Designing a helical minibinder against a chemotaxis receptor domain

A tyrosine on one of the target's helices is the most distinctive residue of this site, with side chains from two binder helices gathered around it. The target is the chemotaxis methyl-accepting receptor HlyB-like 4HB MCP domain-containing protein from unclassified Betaproteobacteria, and the binder has 63 residues.

Target sequence: MRFSGFKTKTVVIALAAAVATSAFGYWGYGELREQQLRNEVTALVTDASLRMQAALSAEAVDDPAILRRFYEHAEAVDADFRKLHDADVTPVADLAYAADDYLLTSREILLRWASSQRHRLELSGSIKALQKHMRADNRTGAWVSEAIRAKERVEDDYRDYNRAVNALSTLLGTFPASREKMAPYVDAALLADERLVQAAREQALAASSQAADEVDRIRQLRTYR

Starting binder: SKEALEALLEEIQASKRELERLIAEAEAKDDEESAAEAEDLKFRWRFLDRLEGWVKRKLKAMQ

Here is the predicted structure of the unmutated complex.
Amino acid sequence: MRFSGFKTKTVVIALAAAVATSAFGYWGYGELREQQLRNEVTALVTDASLRMQAALSAEAVDDPAILRRFYEHAEAVDADFRKLHDADVTPVADLAYAADDYLLTSREILLRWASSQRHRLELSGSIKALQKHMRADNRTGAWVSEAIRAKERVEDDYRDYNRAVNALSTLLGTFPASREKMAPYVDAALLADERLVQAAREQALAASSQAADEVDRIRQLRTYR
Amino acid sequence: SKEALEALLEEIQASKRELERLIAEAEAKDDEESAAEAEDLKFRWRFLDRLEGWVKRKLKAMQ
């Protein structure tokens, strides 16, 4: 009968330890990769949230330079969106699916926010031009013709502004659903504030309604001699 | 969990169907702007298609 010597028991223990170490190492590597992917996606979502809050909380100013800032936010979120699509995020498909919707919605909100502000500035410009024309003392036939064209430009600019606001309002209305999809994966502090988004929606609709009242008063301006 | 992955799969598939509808609408329009929109929508469709494939493989492995 042969004894299993110290060498035989040591080899069996060493093989078991090597198998356990390899299995633990493989498991630990997979866990770290998944966590790295979750951190990367969370960073994209966080960037979009910060940019959306910055744009939607900005004061409306009568300065075209503000449009560049809004478009820069939209471009940055588009870059975040494309980074998500380029990354190998299938191991975190649930998070990636939610983030795809969130980044797309944020980018589209920023683009439509910028568009609504552009149309607001155009309308403000056409209203100012009409008001300046109405203050002229000499009401010739040429004056009458230009006054009619200036009123038509205000009407067209309002129509474009109102259309942009309605499109924006519809899109802002979808944000709570996109935020809810993300909520299981990230701290709520890293998501754009739902109340800020709703306040921005209400403000945009109110601003368009106030513009409608001003345009209605402009329709009543007398453009005859 | 299996139920969560099944729910996710259904959501991805619904999103792909909506994208397919929007792509068809954009391609039906004969202008440059609609063609660019269609390409952007296809970009999203391909991403969701990759996620769908992974979720399906994961579900199959859980049988």

All structures and outcomes here are computed, not measured, with each mutant judged by how a structure prediction model rates its interface.

At the start, L8, E11, I12 and S15 on binder helix 1 meet target Y97, as do L48 and L51 on helix 2. Helix 2 also spans the rest of the site, from target F81 and H85 to the loop holding V89, T90 and P91, and its R44 forms a salt bridge with target D100. Each mutant is built on and compared with the best design so far, called the reference. Mutations are always in the binder.

1. F43->L, on helix 2, is about level with the reference by the score. The phenylalanine rests against target F81, R82 and H85, whereas leucine only grazes the last two. Losing that packing costs little, which suggests that an aromatic ring is not essential here. The starting design remains the reference.

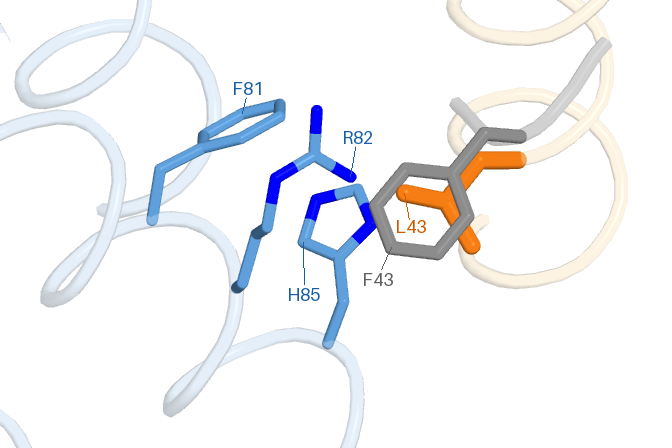
F43->L beside target F81, R82 and H85, with the old side chain in gray, the new one in orange and target residues in blue. Dashes in these pictures mark polar contacts in a single prediction; the text goes by what most predictions agree on, which may be fewer bonds.

2. L8->I, on helix 1, is strongly disfavored by the calculation. L8 lies against target D94 and Y97, and with isoleucine the binder cannot be placed reliably. The two side chains are equal in size, but isoleucine branches closer to the backbone, so shape probably matters as well as hydrophobicity. L8 stays.

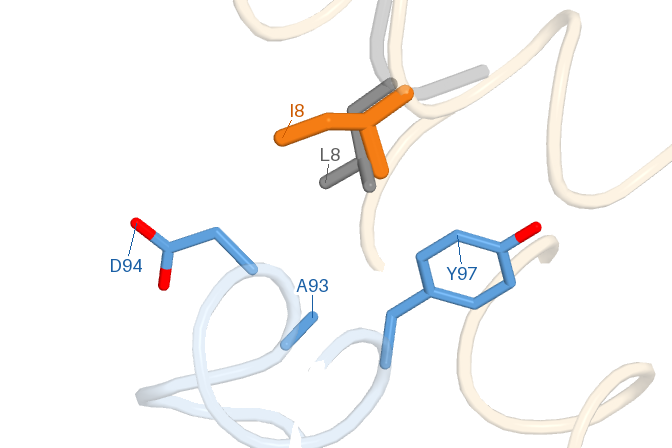
L8->I with target A93, D94 and Y97.

3. The double mutant L8->Y/R44->E is far inferior by the score and is dropped. In the reference, binder R44 pairs with target D100 and leans on F81, H85 and L104. Glutamate would face that aspartate with a like charge, while tyrosine adds bulk at binder position 8. Either could be responsible, and the model offers no trustworthy complex to inspect.

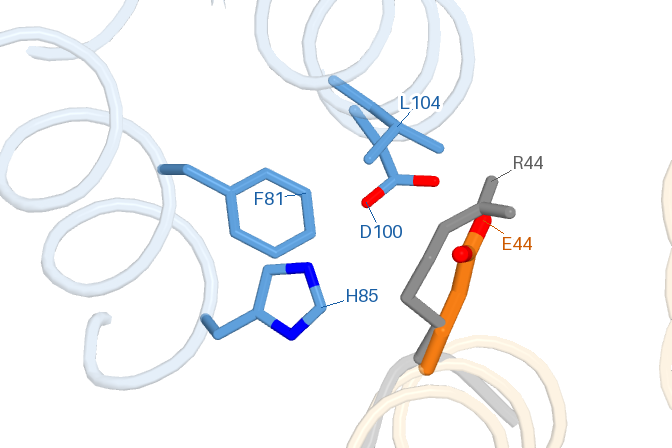
R44->E laid onto the earlier design's pose, among target F81, H85, D100 and L104.

4. L8->D is heavily disfavored by the calculation, and the binding arrangement becomes uncertain. A short, charged side chain replaces the leucine that covers target D94 and Y97. Lost nonpolar packing is a plausible cause, perhaps compounded by repulsion from D94. The reference is unchanged.

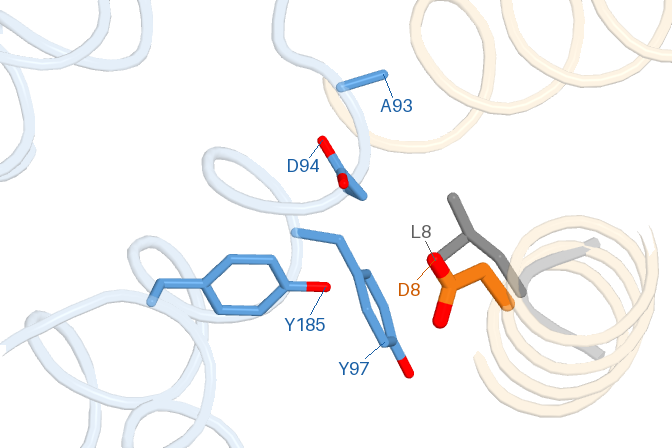
L8->D with target A93, D94, Y97 and Y185.

5. With L51->A, on helix 2, the design is much inferior by the score. L51 reaches target T90, A93, A96 and Y97, bridging the loop and the helix that follows it. A lone methyl group presumably leaves that space unfilled, although no dependable pose emerges to confirm this. The leucine is retained.

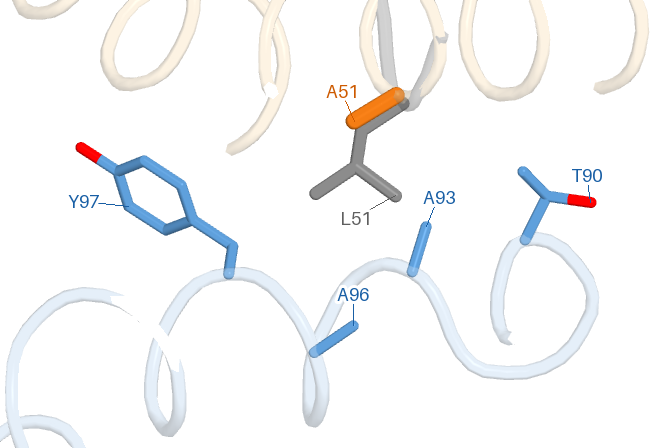
L51->A laid onto the earlier design's pose, near target T90, A93, A96 and Y97.

6. I12->T, on helix 1, is sharply disfavored by the calculation and is set aside. I12 has one partner, target Y97, yet changing it leaves the binder's placement in doubt. Threonine keeps the branching but is smaller and carries a hydroxyl, so the tyrosine seems to need a fuller nonpolar surface beside it.

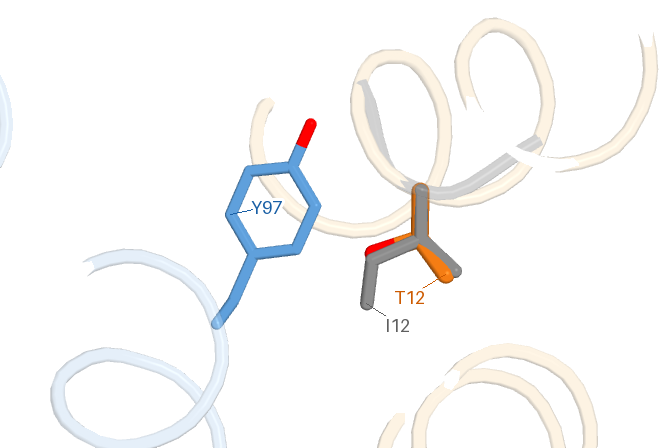
I12->T laid onto the earlier design's pose, next to target Y97.

7. L8->V/I12->T is inferior by the score, and by a wide margin. Two side chains that touch target Y97 shrink together, and no reliable complex is predicted. Since I12->T is already very damaging alone, this mutant says little about valine at position 8. Neither mutation is kept.

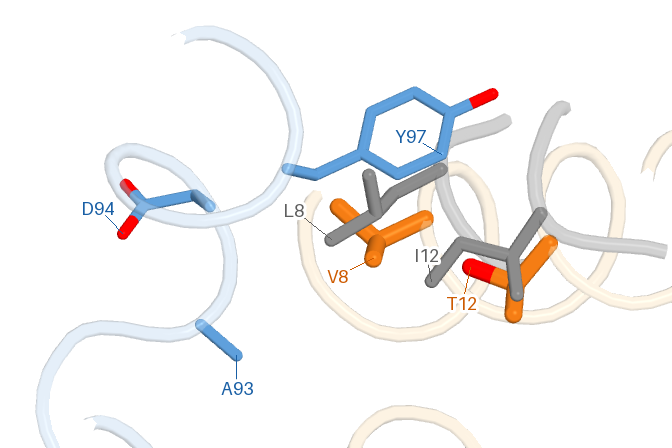
L8->V/I12->T with target A93, D94 and Y97.

8. F43->M is favored by the calculation, and this mutant becomes the reference. Methionine preserves the packing against target F81 and H85 and gives up that against R82. Its flexible, unbranched chain may settle more easily here than a rigid ring or a branched leucine, but the contacts alone do not explain the gain.

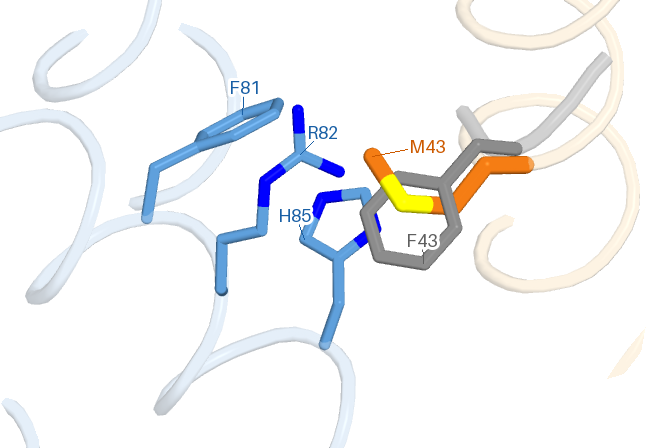
F43->M beside target F81, R82 and H85.

9. E11->A, on helix 1, is superior by the score and is carried forward. Both residues touch target Y97 and hydrogen-bond to it through their backbone, so the carboxylate is needed for neither interaction. Elsewhere, binder R44 loses contact with target H85. Alanine may help by stabilizing the helix, or by removing negative charge near a target surface that already bears D94 and D100.

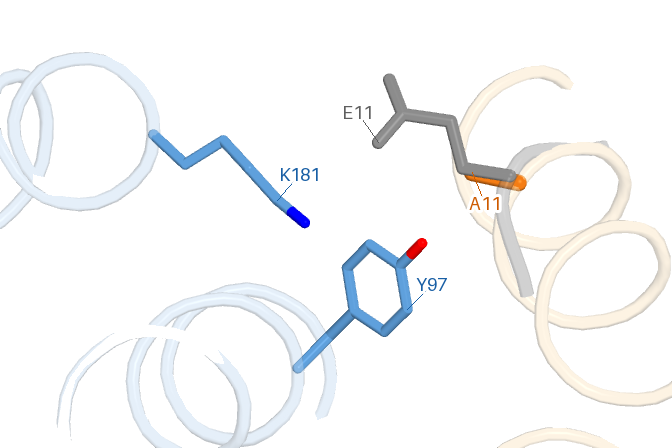
E11->A with target Y97 and K181.

10. R50->K, on helix 2, leaves the score essentially unchanged. Arginine donates a hydrogen bond to the backbone of target H85, while lysine only brushes H85 and T90. That bond apparently contributes little, at least when the positive charge is preserved. The reference keeps R50.

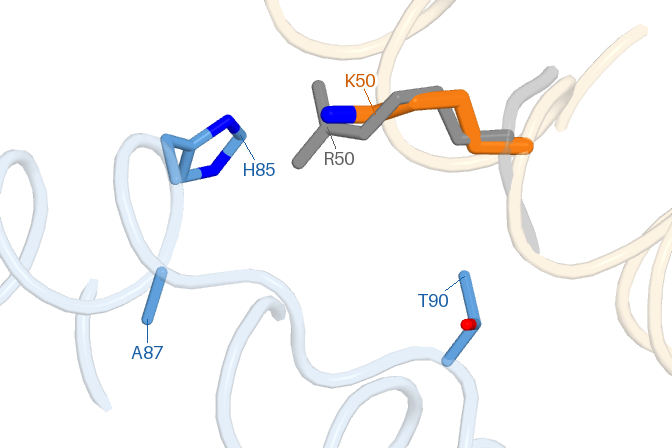
R50->K near target H85, A87 and T90.

11. D40->G/W54->G, both on helix 2, is favored by the calculation and becomes the reference. Binder D40 forms salt bridges with target R82 and R107, and W54 covers target T90, P91 and A93. Afterward, G40 has no stable partner and G54 hardly reaches T90. Binder S15, R44 and L51 gain packing against target Y97, H85 and V89, respectively, while binder M43 loses target H85 and binder F47 loses target A96. Glycine usually destabilizes a helix, but removing these side chains may let the center of the interface seat better. Neither mutation can be credited separately.

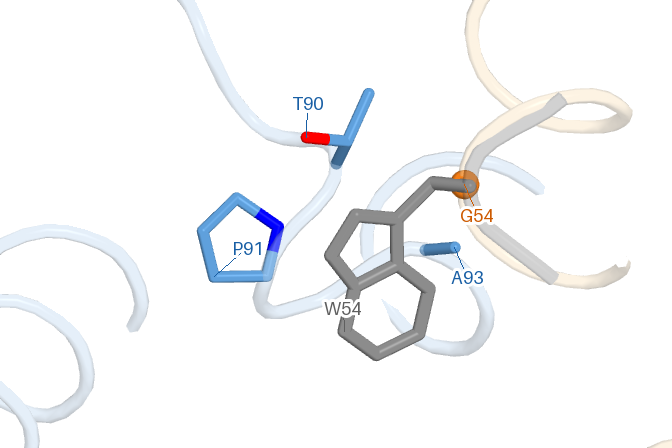
W54->G beside target T90, P91 and A93.

12. L51->F is far inferior by the score and is discarded. The leucine now nestles among target V89, T90, A93, A96 and Y97, whereas the phenylalanine mutant has no well-defined pose. Taken with the alanine result, this suggests a hollow that must be filled but cannot take a large, flat ring.

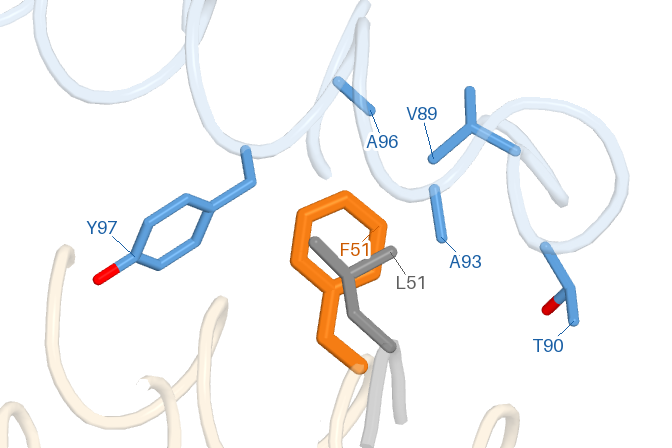
L51->F among target V89, T90, A93, A96 and Y97.

13. L51->I/K58->W, on helix 2, is strongly disfavored by the calculation. Isoleucine holds target A93 and Y97 but lets go of V89, T90 and A96. Tryptophan trades the lysine's hydrogen bond to the backbone of target P91 for packing against P91 and A93. Binder F47 gains target A96, while binder L8 and S15 lose their packing against target A93 and Y97, respectively. Poorer filling of the hollow is a plausible cause, though the two mutations cannot be separated. Both are dropped.

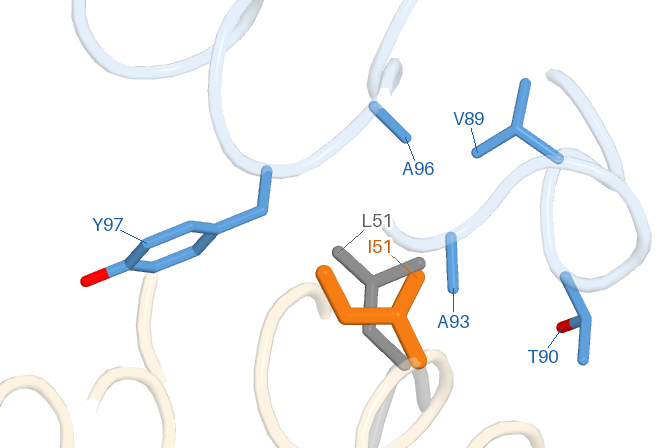
L51->I among target V89, T90, A93, A96 and Y97.

14. A11->D is inferior by the score, so alanine stays. The backbone hydrogen bond and the packing with target Y97 both persist, leaving no explanation in the contacts. Both acidic residues have now fared worse than alanine here, which fits a penalty for negative charge. Aspartate is also a poor helix former.

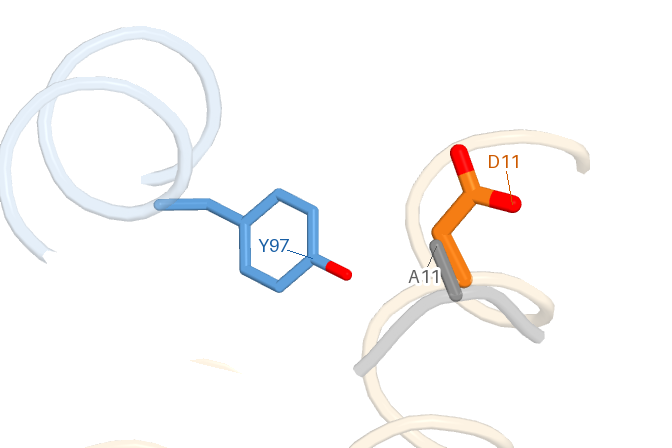
A11->D next to target Y97.

15. L8->F is disfavored by the calculation, and the drop is large. The ring touches the same target residues as leucine: A93, D94 and Y97. The losses appear elsewhere, as binder A11 no longer packs against target Y97, binder L51 leaves target V89, and binder K58 loses its hydrogen bond to target P91. The extra bulk may shift the whole binder, and L8 is kept.

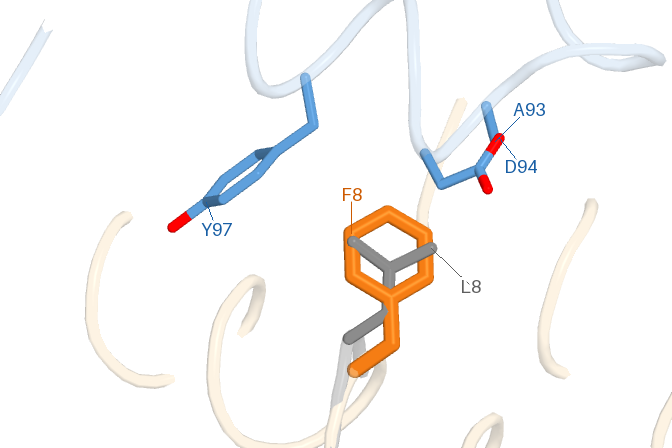
L8->F with target A93, D94 and Y97.

16. M43->R is neither favored nor disfavored by the calculation, and methionine remains. M43 rests on target F81, while arginine only skims R82 and H85. Its binder neighbor R44 exchanges packing against target F81 for packing against D100. Position 43 seems tolerant, and the long, flexible chain that methionine and arginine share may matter more than any particular contact.

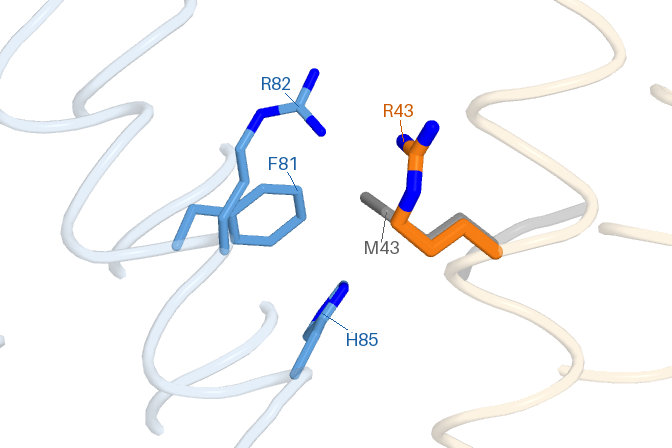
M43->R beside target F81, R82 and H85.

17. L51->A, now made on the current reference, is again far inferior by the score and is not adopted. Without the leucine that spans target V89, T90, A93, A96 and Y97, the model cannot settle on a complex. The mutations accepted since the earlier attempt evidently do not compensate for its loss.

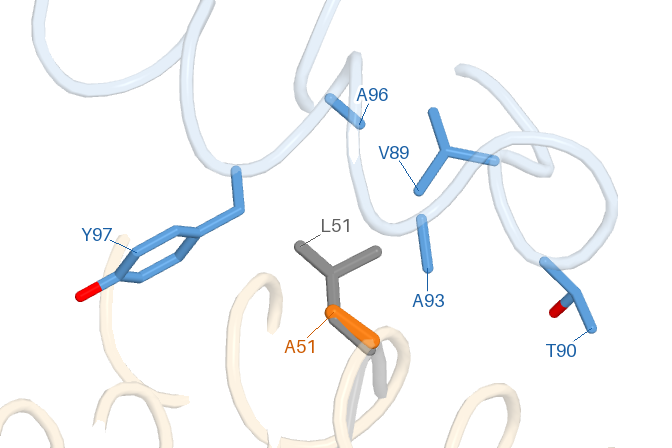
L51->A among target V89, T90, A93, A96 and Y97.

18. F47->Y/L51->I, on helix 2, is disfavored by the calculation, so the reference stands. Tyrosine keeps the phenylalanine's contacts with target L84, H85, V89 and D100, and adds packing against A96 and a hydrogen bond to its backbone. Isoleucine retains target A93, A96 and Y97 but loses V89 and T90. Binder R50 gains a hydrogen bond to the backbone of target A87, and binder S15 stops packing against target Y97. Both mutants containing I51 lose these loop contacts, which casts suspicion on isoleucine without isolating its effect.

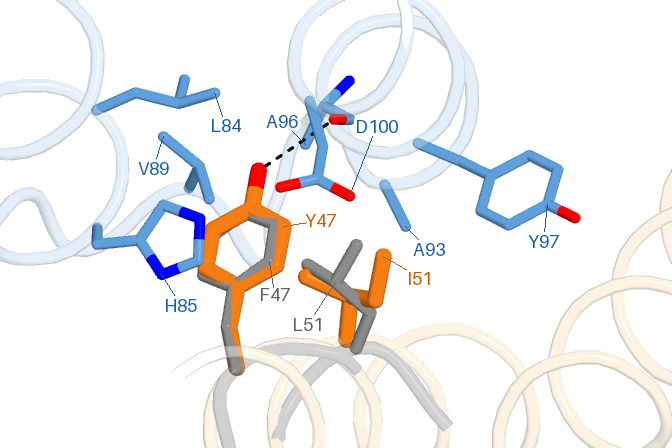
F47->Y/L51->I with target L84, H85, V89, A93, A96, Y97 and D100.

The best design overall is mutant 11, which carries E11->A/D40->G/F43->M/W54->G. It is far superior to the starting design by the score, and its interface is predicted with confidence.

Final binder: SKEALEALLEAIQASKRELERLIAEAEAKDDEESAAEAEGLKMRWRFLDRLEGGVKRKLKAMQ

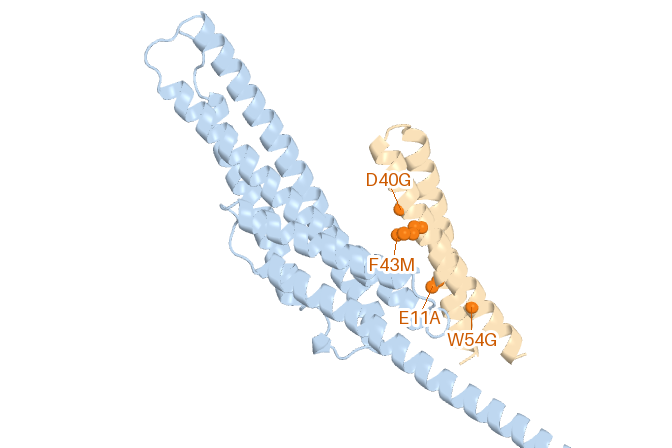
The whole final complex, with the target in pale blue, the binder in pale orange and the side chains that differ from the start as orange spheres.

The predictions favor a binder that encloses target Y97 in closely fitting, mostly aliphatic side chains. Leucine is preferred at binder position 8, where isoleucine, aspartate and phenylalanine each cause a large drop. It is also preferred at position 51, between the target's loop and helix, where alanine appears too small and phenylalanine too large. Position 12 favors isoleucine over the smaller, polar threonine. Binder S15 and L48 complete the surroundings of the tyrosine, while F47 and R44 extend the interface to target H85 and D100, although none of these four is tested alone.

Around that core, the calculation favors alanine over an acidic residue at binder position 11 and a long, flexible side chain such as methionine at 43, and it accepts arginine or lysine at 50. Glycines at 40 and 54 are favored as a pair, despite the salt bridges and aromatic packing they give up. For predicted binding, the main things to avoid are a change of size or branching at leucines 8 and 51, polar replacements for the nonpolar side chains around target Y97, and negative charge facing this acidic stretch of the target.